The binder covered a broad surface of a phage virion morphogenesis protein from Sphaerotilaceae, taking in exposed strand edges, neighboring hydrophobic helices and a long loop rich in aromatic residues. All structures and outcomes described here were computed, and none was measured in a laboratory.

Target sequence: MSARSIQIIDEGFADGLQRLLARGGNLGTLTFLIGQGIEERIDKRFATSTGPDGQRWKANSDLTLAREAVRLAVSGANKKKDGSLNKRGAKLLAGKKPLIGETGRLRDQIVALADATGVTVTDGGTEYAAMHQFGGTRAQFPNLWGDIPARPFMPITASGDLYPAEAGEVMADLNDYFRDLG

Starting design, a 94-residue minibinder: LSIEPNFPKLVGNPFIDSDGDLWVDGKLKYTKEEMDELGKEFKKEVAKELKKVEKEDKKKNDDKSENELVMQAVARVMAEKDGVPTGISFTIKL

Predicted complex (target, then binder):
């Protein structure tokens, strides 16, 4: 398996890196700043329910799969004989907050870990992070009984590339860092 | 500048036709009836996994919402069935 990468050729980067190395420094401060920017933009996406492309996430109440799974887990006291929710069950379902409003654990567990070679952004062990990010269709995942809409927060596409807006922000951080260096 | 994602990519070009049949790369993979049966089995597996996830949440005292527990159960069963990782991460290397 080969890693996917975005290669951006930037004359300013090579020059800035040469100046940094000549001073005996390393890229640790830059990778830290990049990681902070990524974390801040992820936090904003959760706060505004908006993806890395600026598009708003769909509300959790429209998730057929999640609603059906909750109905399966509800006791018989909340269901009519045909399996649909009675008044009590409908009230319980209506009282549950959308996943977007209940994703504080996912949001709080996002971590950017920077060192002199790079920065790793991870979900901190949240087991539904990938499903939140990418969703899934029945065509892609034949076992699903309905589609799960994507609610992307990480700035990476399903193909493994940075979203263009995020790549721009990362390059701006690079350029600002080397410009300020001297 | 390189990015190292941690998740699998789908292979092929799947689509569901107007009859509800699933096709992958021009070949019939599942009929509508087979798709419906897969969905029924998936619902059963999610229900079993949800009980496990609820027990774990109580033991850890995590106090997850019912929706979060459901999504966790679905994600685990999808990972078992389709090999999709439950988590997501990536690395930018300079």
């Amino acid at each position: 398996m080969s890693a996917r990468s975005i290669q951006i050729i930037d004359e300013g980067f090579a020059d800035g890196l040469q100046r940094l190395l000549a001073r005996g420094g390393n890229l640790g401060t830059l990778t830290f700043l990049i990681g902070q920017g990524i974390e801040e933009r992820i936090d904003k996406r959760f706060a505004t329910s908006t993806g890395p492309d600026g598009q708003r996430w769909k509300a959790n109440s429209d998730l057929t799969l999640a609603r059906e799974a909750v109905r399966l887990a509800v006791s018989g006291a909340n269901k009519k004989k045909d399996g649909s929710l009675n008044k009590r069950g409908a009230k319980l379902l209506a009282g549950k907050k959308p996943l977007i409003g209940e994703t504080g654990r996912l949001r709080d567990q996002i971590v950017a870990l920077a060192d002199a070679t790079g920065v790793t952004v991870t979900d901190g062990g949240t087991e539904y992070a990938a499903m939140h990010q990418f969703g899934g269709t029945r065509a892609q995942f034949p076992n699903l009984w309905g589609d799960i809409p994507a609610r992307p927060f990480m700035p990476i596409t399903a193909s493994g590339d940075l979203y263009p807006a995020e790549a721009g922000e990362v390059m701006a951080d690079l350029n600002d860092y080397f410009r300020d260096l001297g | 500048l390189s990015i190292e994602p941690n998740f699998p990519k789908l292979v092929g070009n799947p689509f569901i036709d107007s009859d509800g049949d699933l096709w992958v790369d021009g070949k019939l993979k599942y009929t509508k009836e087979e798709m419906d049966e897969l969905g029924k089995e998936f619902k059963k597996e999610v229900a079993k996994e949800l009980k496990k996830v609820e027990k774990e949440d109580k033991k850890k005292n995590d106090d997850k919402s019912e929706n979060e527990l459901v999504m966790q159960a679905v994600a685990r069963v999808m990972a078992e069935k389709d090999g999709v990782p439950t988590g997501i991460s990536f690395t930018i290397k300079l």

The starting design served as the current lead until a variant displaced it. The first variant combined the binder mutations S65N and M78I. S65 had grazed target E102, and M78, in the second helix, had rested against target F141 and L144. The pair was predicted to be severely damaging. No reliable pose emerged, so contacts could not explain the result or assign it to either mutation.

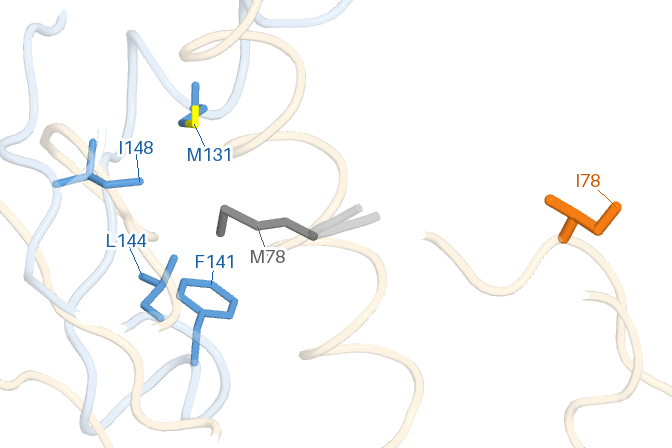
M78I laid onto the earlier pose near target M131, F141 and L144, with the old side chain gray, the new one orange and target residues blue. The close-ups each come from a single predicted structure, whose polar contacts are dashed; the discussion ignores those that don't recur across predictions.

T86N and L94Q flanked the binder's fourth strand. T86 had made backbone hydrogen bonds with target A129 and A130, while L94 had nestled among target L27, L30, T31 and L174. Predicted binding was about the same, and neither mutation was kept. N86 lost the A130 bond, and Q94 retained only its backbone pairing with target T117. A new salt bridge from binder E68 to target R105 may have offset the lost packing.

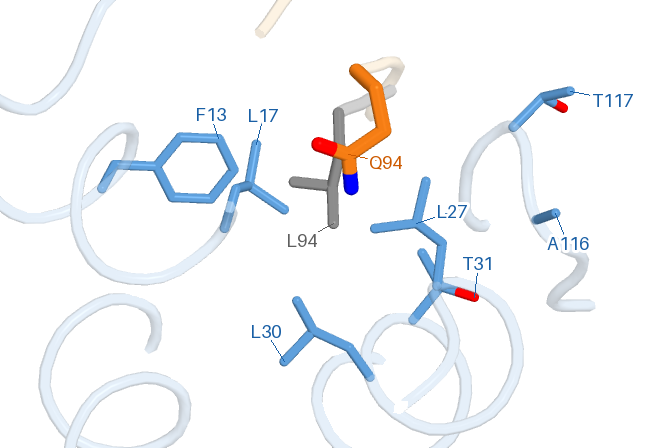
L94Q with target F13, L27, L30, T31 and T117.

F7Y and D62K altered two loops, where F7 had contacted target F134, I156 and A158 and the D62 backbone had bonded to target R105. The calculation was indifferent, and the current lead stayed. Y7 lay against target A130, F134 and F141 and hydrogen-bonded to the G135 backbone, whereas K62 had no steady partner. Gain and loss may have canceled.

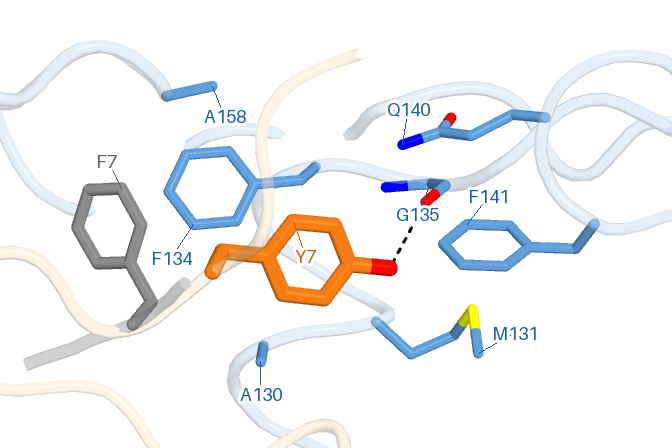
F7Y with target A130, F134, G135 and F141.

N6L changed a loop residue with no steady contact, and V70F changed a second-helix residue that had touched target A69 and V70. This variant was predicted to bind better and became the current lead, carrying both mutations forward. L6 settled against target S2, F134, I156, A158 and G160, with backbone bonds to S2 and A158. F70 reached target L63, R67 and W145. Both probably buried more nonpolar surface, although their contributions were not separated.

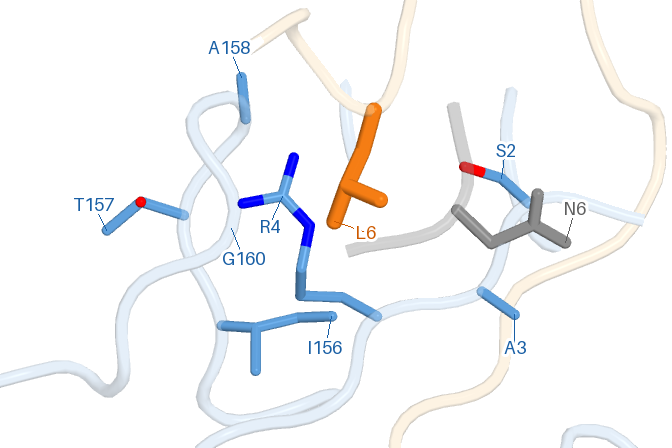
N6L, with the old binder laid onto the new pose, near target S2, I156, A158 and G160.

D62Q and D82H replaced two aspartates, the first bonded through its backbone to target R105 and the second lying against target F141. They were predicted to be tolerated, without benefit, and were not retained. Q62 kept the backbone bond, which evidently needed no acidic side chain. H82 kept F141 and added a hydrogen bond to target N143, apparently too little to matter.

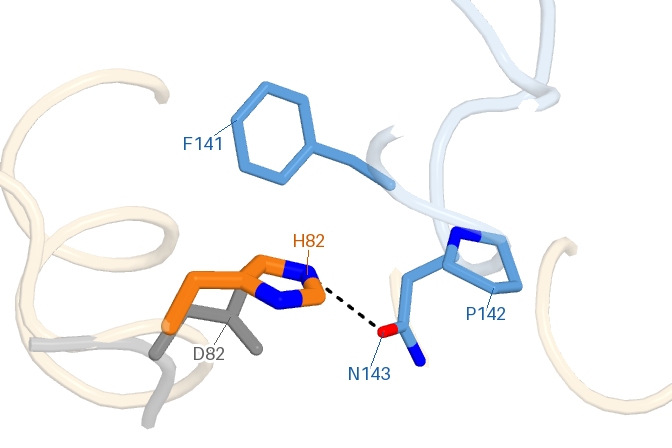
D82H with target F141, P142 and N143.

D82R revisited the neighbor of target F141, together with I88M in the fourth strand, where I88 had fitted against target A129, Q133, F134, M154 and I156. The variant was inferior by the score. R82 left F141 and only brushed target N143, while M88 preserved the isoleucine's contacts. The lost F141 packing was a plausible cause, though methionine's flexibility could also have carried a cost.

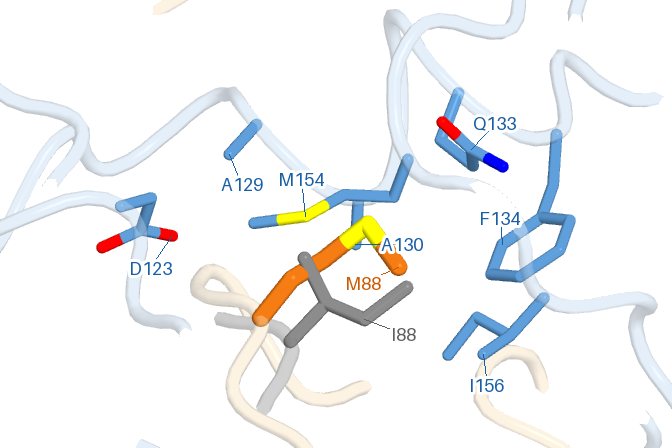
I88M with target Q133, F134, M154 and I156.

K9R altered a loop residue touching target Q140, and V74E a second-helix residue touching target M131. The result was expected to be a much weaker binder. It could not be placed reliably on the target. Burying a carboxylate against methionine seemed a likelier cause than exchanging one basic residue for another.

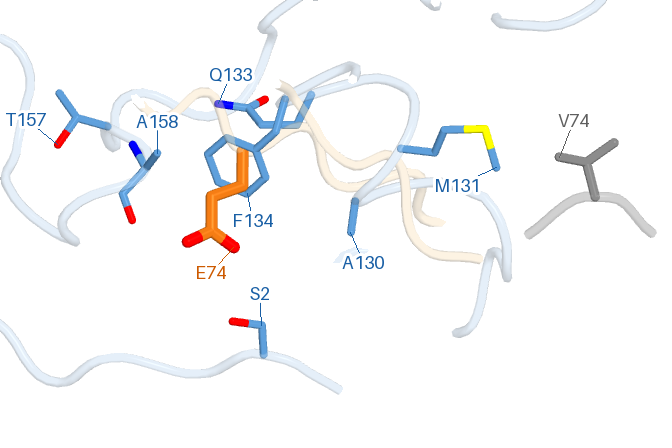
V74E laid onto the earlier pose, with target A130, M131 and F134.

L6T was paired with A75R. L6 had occupied the patch around target F134 and I156, and A75 had sat against target Y128. The calculation strongly disfavored the pair and gave no dependable pose. Threonine may have covered the patch poorly, and arginine may have been too large for the alanine's space.

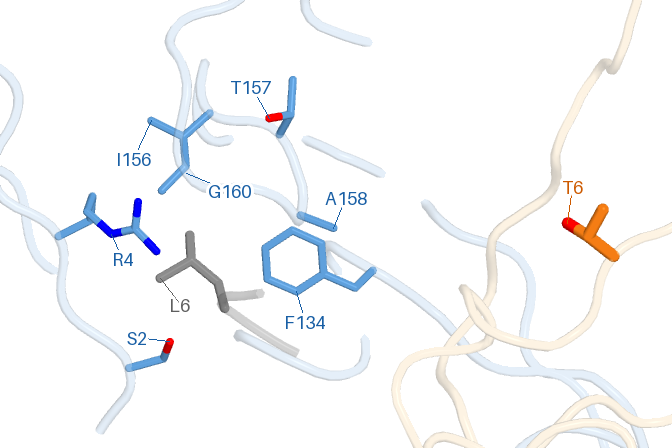
L6T laid onto the earlier pose, with target S2, F134, I156 and A158.

F42M and S65L came next. F42, in the first helix, had leaned on target N143 and L144, whereas S65 had no steady contact in the current lead. The variant was predicted to bind far worse, and its placement was uncertain. Losing the aromatic ring may have loosened the hold on the target loop, or leucine may have disturbed the binder loop leading into the second helix.

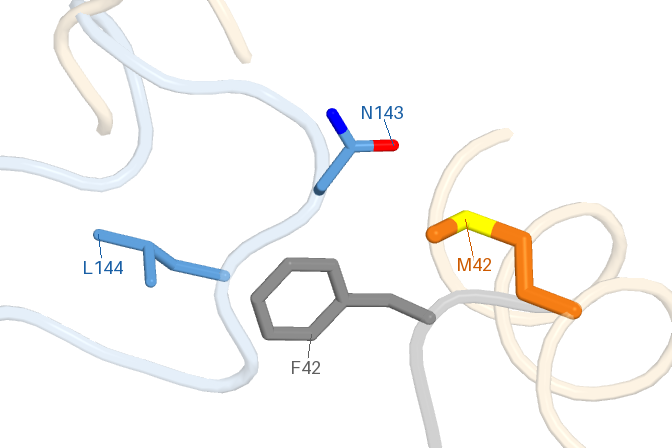
F42M laid onto the earlier pose, with target N143 and L144.

E4S and L22E changed, respectively, a loop residue whose backbone bonded to target R4 and a second-strand residue resting on target A139 and P142. This variant was far inferior by the score. The binder shifted, S4 had no stable contact, and E22 only skimmed target T64, H132 and I148. Binder L6 also lost target S2 and F134. A charge facing nonpolar alanine and proline probably helped dislodge the binder.

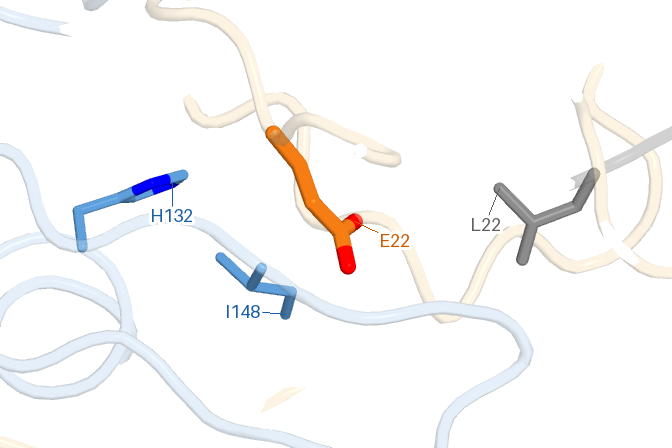
L22E, with the old binder laid onto the new pose, near target H132 and I148.

V74A shortened the side chain against target M131, and P85E replaced a loop proline against target S2. A weaker binder was expected. A74 hardly reached M131, E85 made only glancing contacts, and binder G87 lost its backbone pairing with target S2. Reduced hydrophobic bulk, a more flexible loop or both could have been responsible.

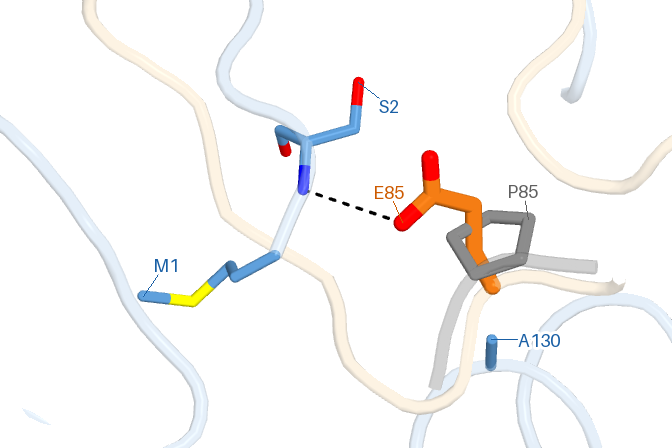
P85E with target M1, S2 and A130.

M71D was combined with K93S. M71, in the second helix, had packed against target Y128 and M131, and K93 had made backbone bonds to target I6, Q7 and I8. The combination was predicted to be highly damaging. S93 kept those bonds, but D71 lost both partners and merely approached target R105. This pointed to the replacement of a hydrophobic residue by a short, charged one as the likelier cause.

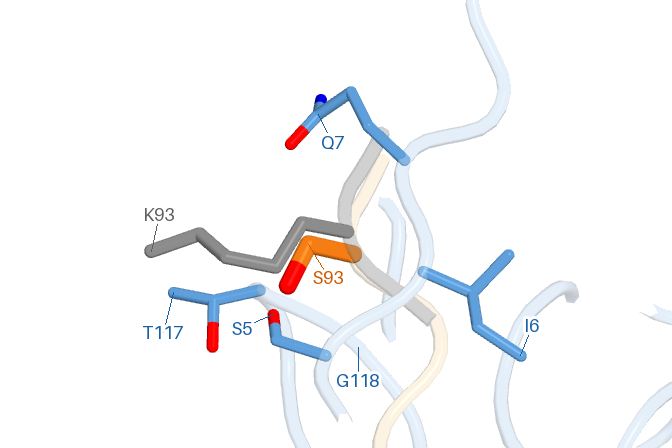
K93S with target S5, I6 and Q7.

S65H and R76K changed the loop serine that lacked a steady partner and the helical arginine that formed a salt bridge with target E127. The calculation disfavored them. H65 grazed target T103 and R105, K76 barely reached E127, and binder D62 lost its bond to R105. Lysine's shorter reach may have mattered, but every variant that replaced S65 had fared poorly, so the serine also remained suspect.

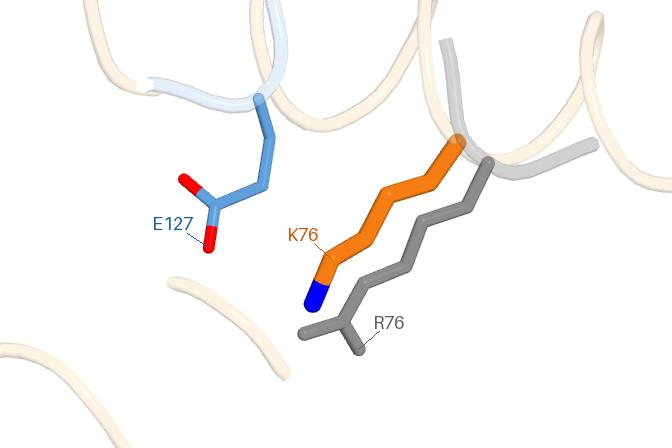
R76K with target E127.

M78V changed a residue contacting target M131, F141 and L144, and K93D one paired with the backbone of target I6 and I8. The variant was level with the current lead by the score and was not adopted. V78 lost only L144, while D93 kept the pairing and hydrogen-bonded to target S5. Position 93 seemed to work mainly through its backbone. The tolerance of valine also suggested that branching at position 78 did not by itself explain the earlier M78I result.

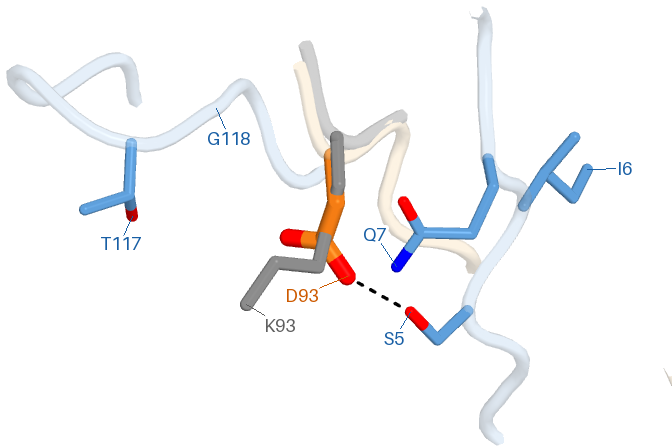
K93D with target S5, I6 and Q7.

L10S and D36S placed serines where L10 had contacted target Q140 and D36 had skimmed target R138. Predicted binding was essentially unchanged, and the current lead was kept. Each serine only lightly touched the same partner, suggesting that both positions were peripheral.

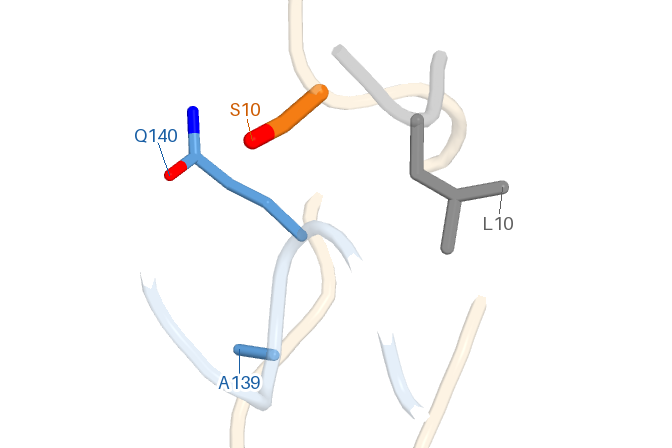
L10S with target A139 and Q140.

F70L and I88Y changed residues that had contacted target L63, R67 and W145 and the pocket around target F134 and M154, respectively. The variant was predicted to bind worse. L70 retained only R67, Y88 lost target A129 and Q133, and binder T86 lost its backbone bonds to A129 and A130. Leucine was probably too small to span its site, and tyrosine may have displaced the adjacent backbone.

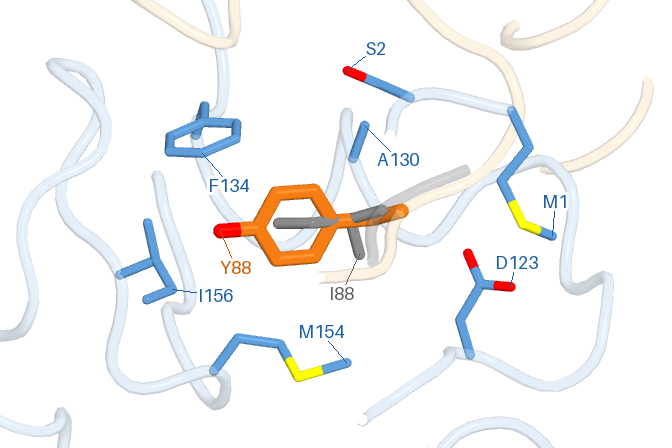
I88Y with target D123, F134, M154 and I156.

D82Y and G87E changed the helical aspartate against target F141 and the strand glycine paired with target S2. The calculation favored this variant, which became the current lead. Y82 spread over target F141, P142 and N143 and hydrogen-bonded to N143. E87 kept the pairing and added contacts with target M1, D123 and G125, despite the nearby negative charges of target D123 and E127. Tyrosine's ring and hydroxyl plausibly suited this partly aromatic, partly polar loop, but neither mutation was tested alone.

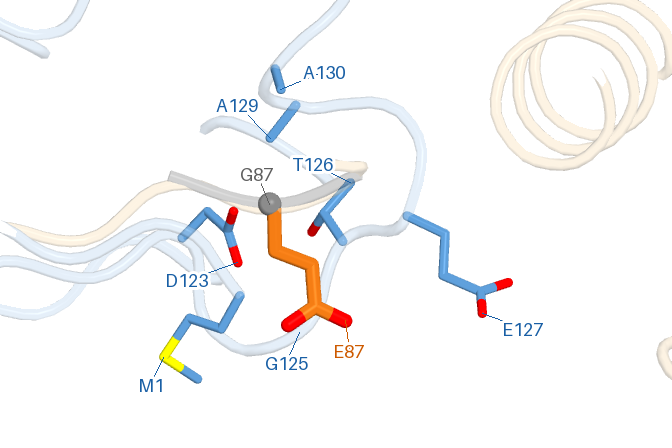
G87E with target M1, D123, G125 and E127.

The best design overall thus carried N6L, V70F, D82Y and G87E. It was predicted to bind far better than the starting design, with a confidently modelled interface.

Final sequence: LSIEPLFPKLVGNPFIDSDGDLWVDGKLKYTKEEMDELGKEFKKEVAKELKKVEKEDKKKNDDKSENELFMQAVARVMAEKYGVPTEISFTIKL

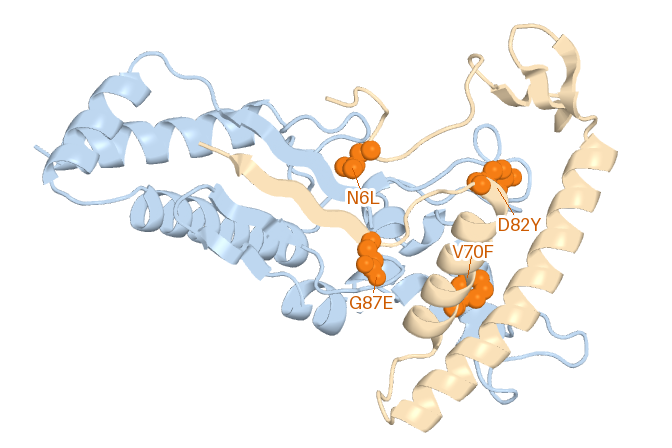
The final complex, with the target pale blue, the binder pale orange and side chains that differ from the start as orange spheres.

Overall, the predictions favored a binder whose residues 87 to 94 paired through the backbone with the target's N-terminal strand and its T117 to D123 segment, with hydrophobic I88 and F90 against target M154. They favored leucine at binder position 6 near target I156, and nonpolar M71, V74 and small A75 against target Y128 and M131. Aromatic residues at binder positions 42, 70 and 82, supported by L22, suited the target loop from A139 to W145, and binder R76 complemented target E127. Binder positions 10, 36, 62 and 93 appeared more permissive. Because mutations came in pairs, individual effects remained inferences, but the calculations argued against acidic residues at binder positions 22, 71 and 74, bulkier ones at 75 and 88, smaller ones at 42, 70 and 74, and replacement of S65.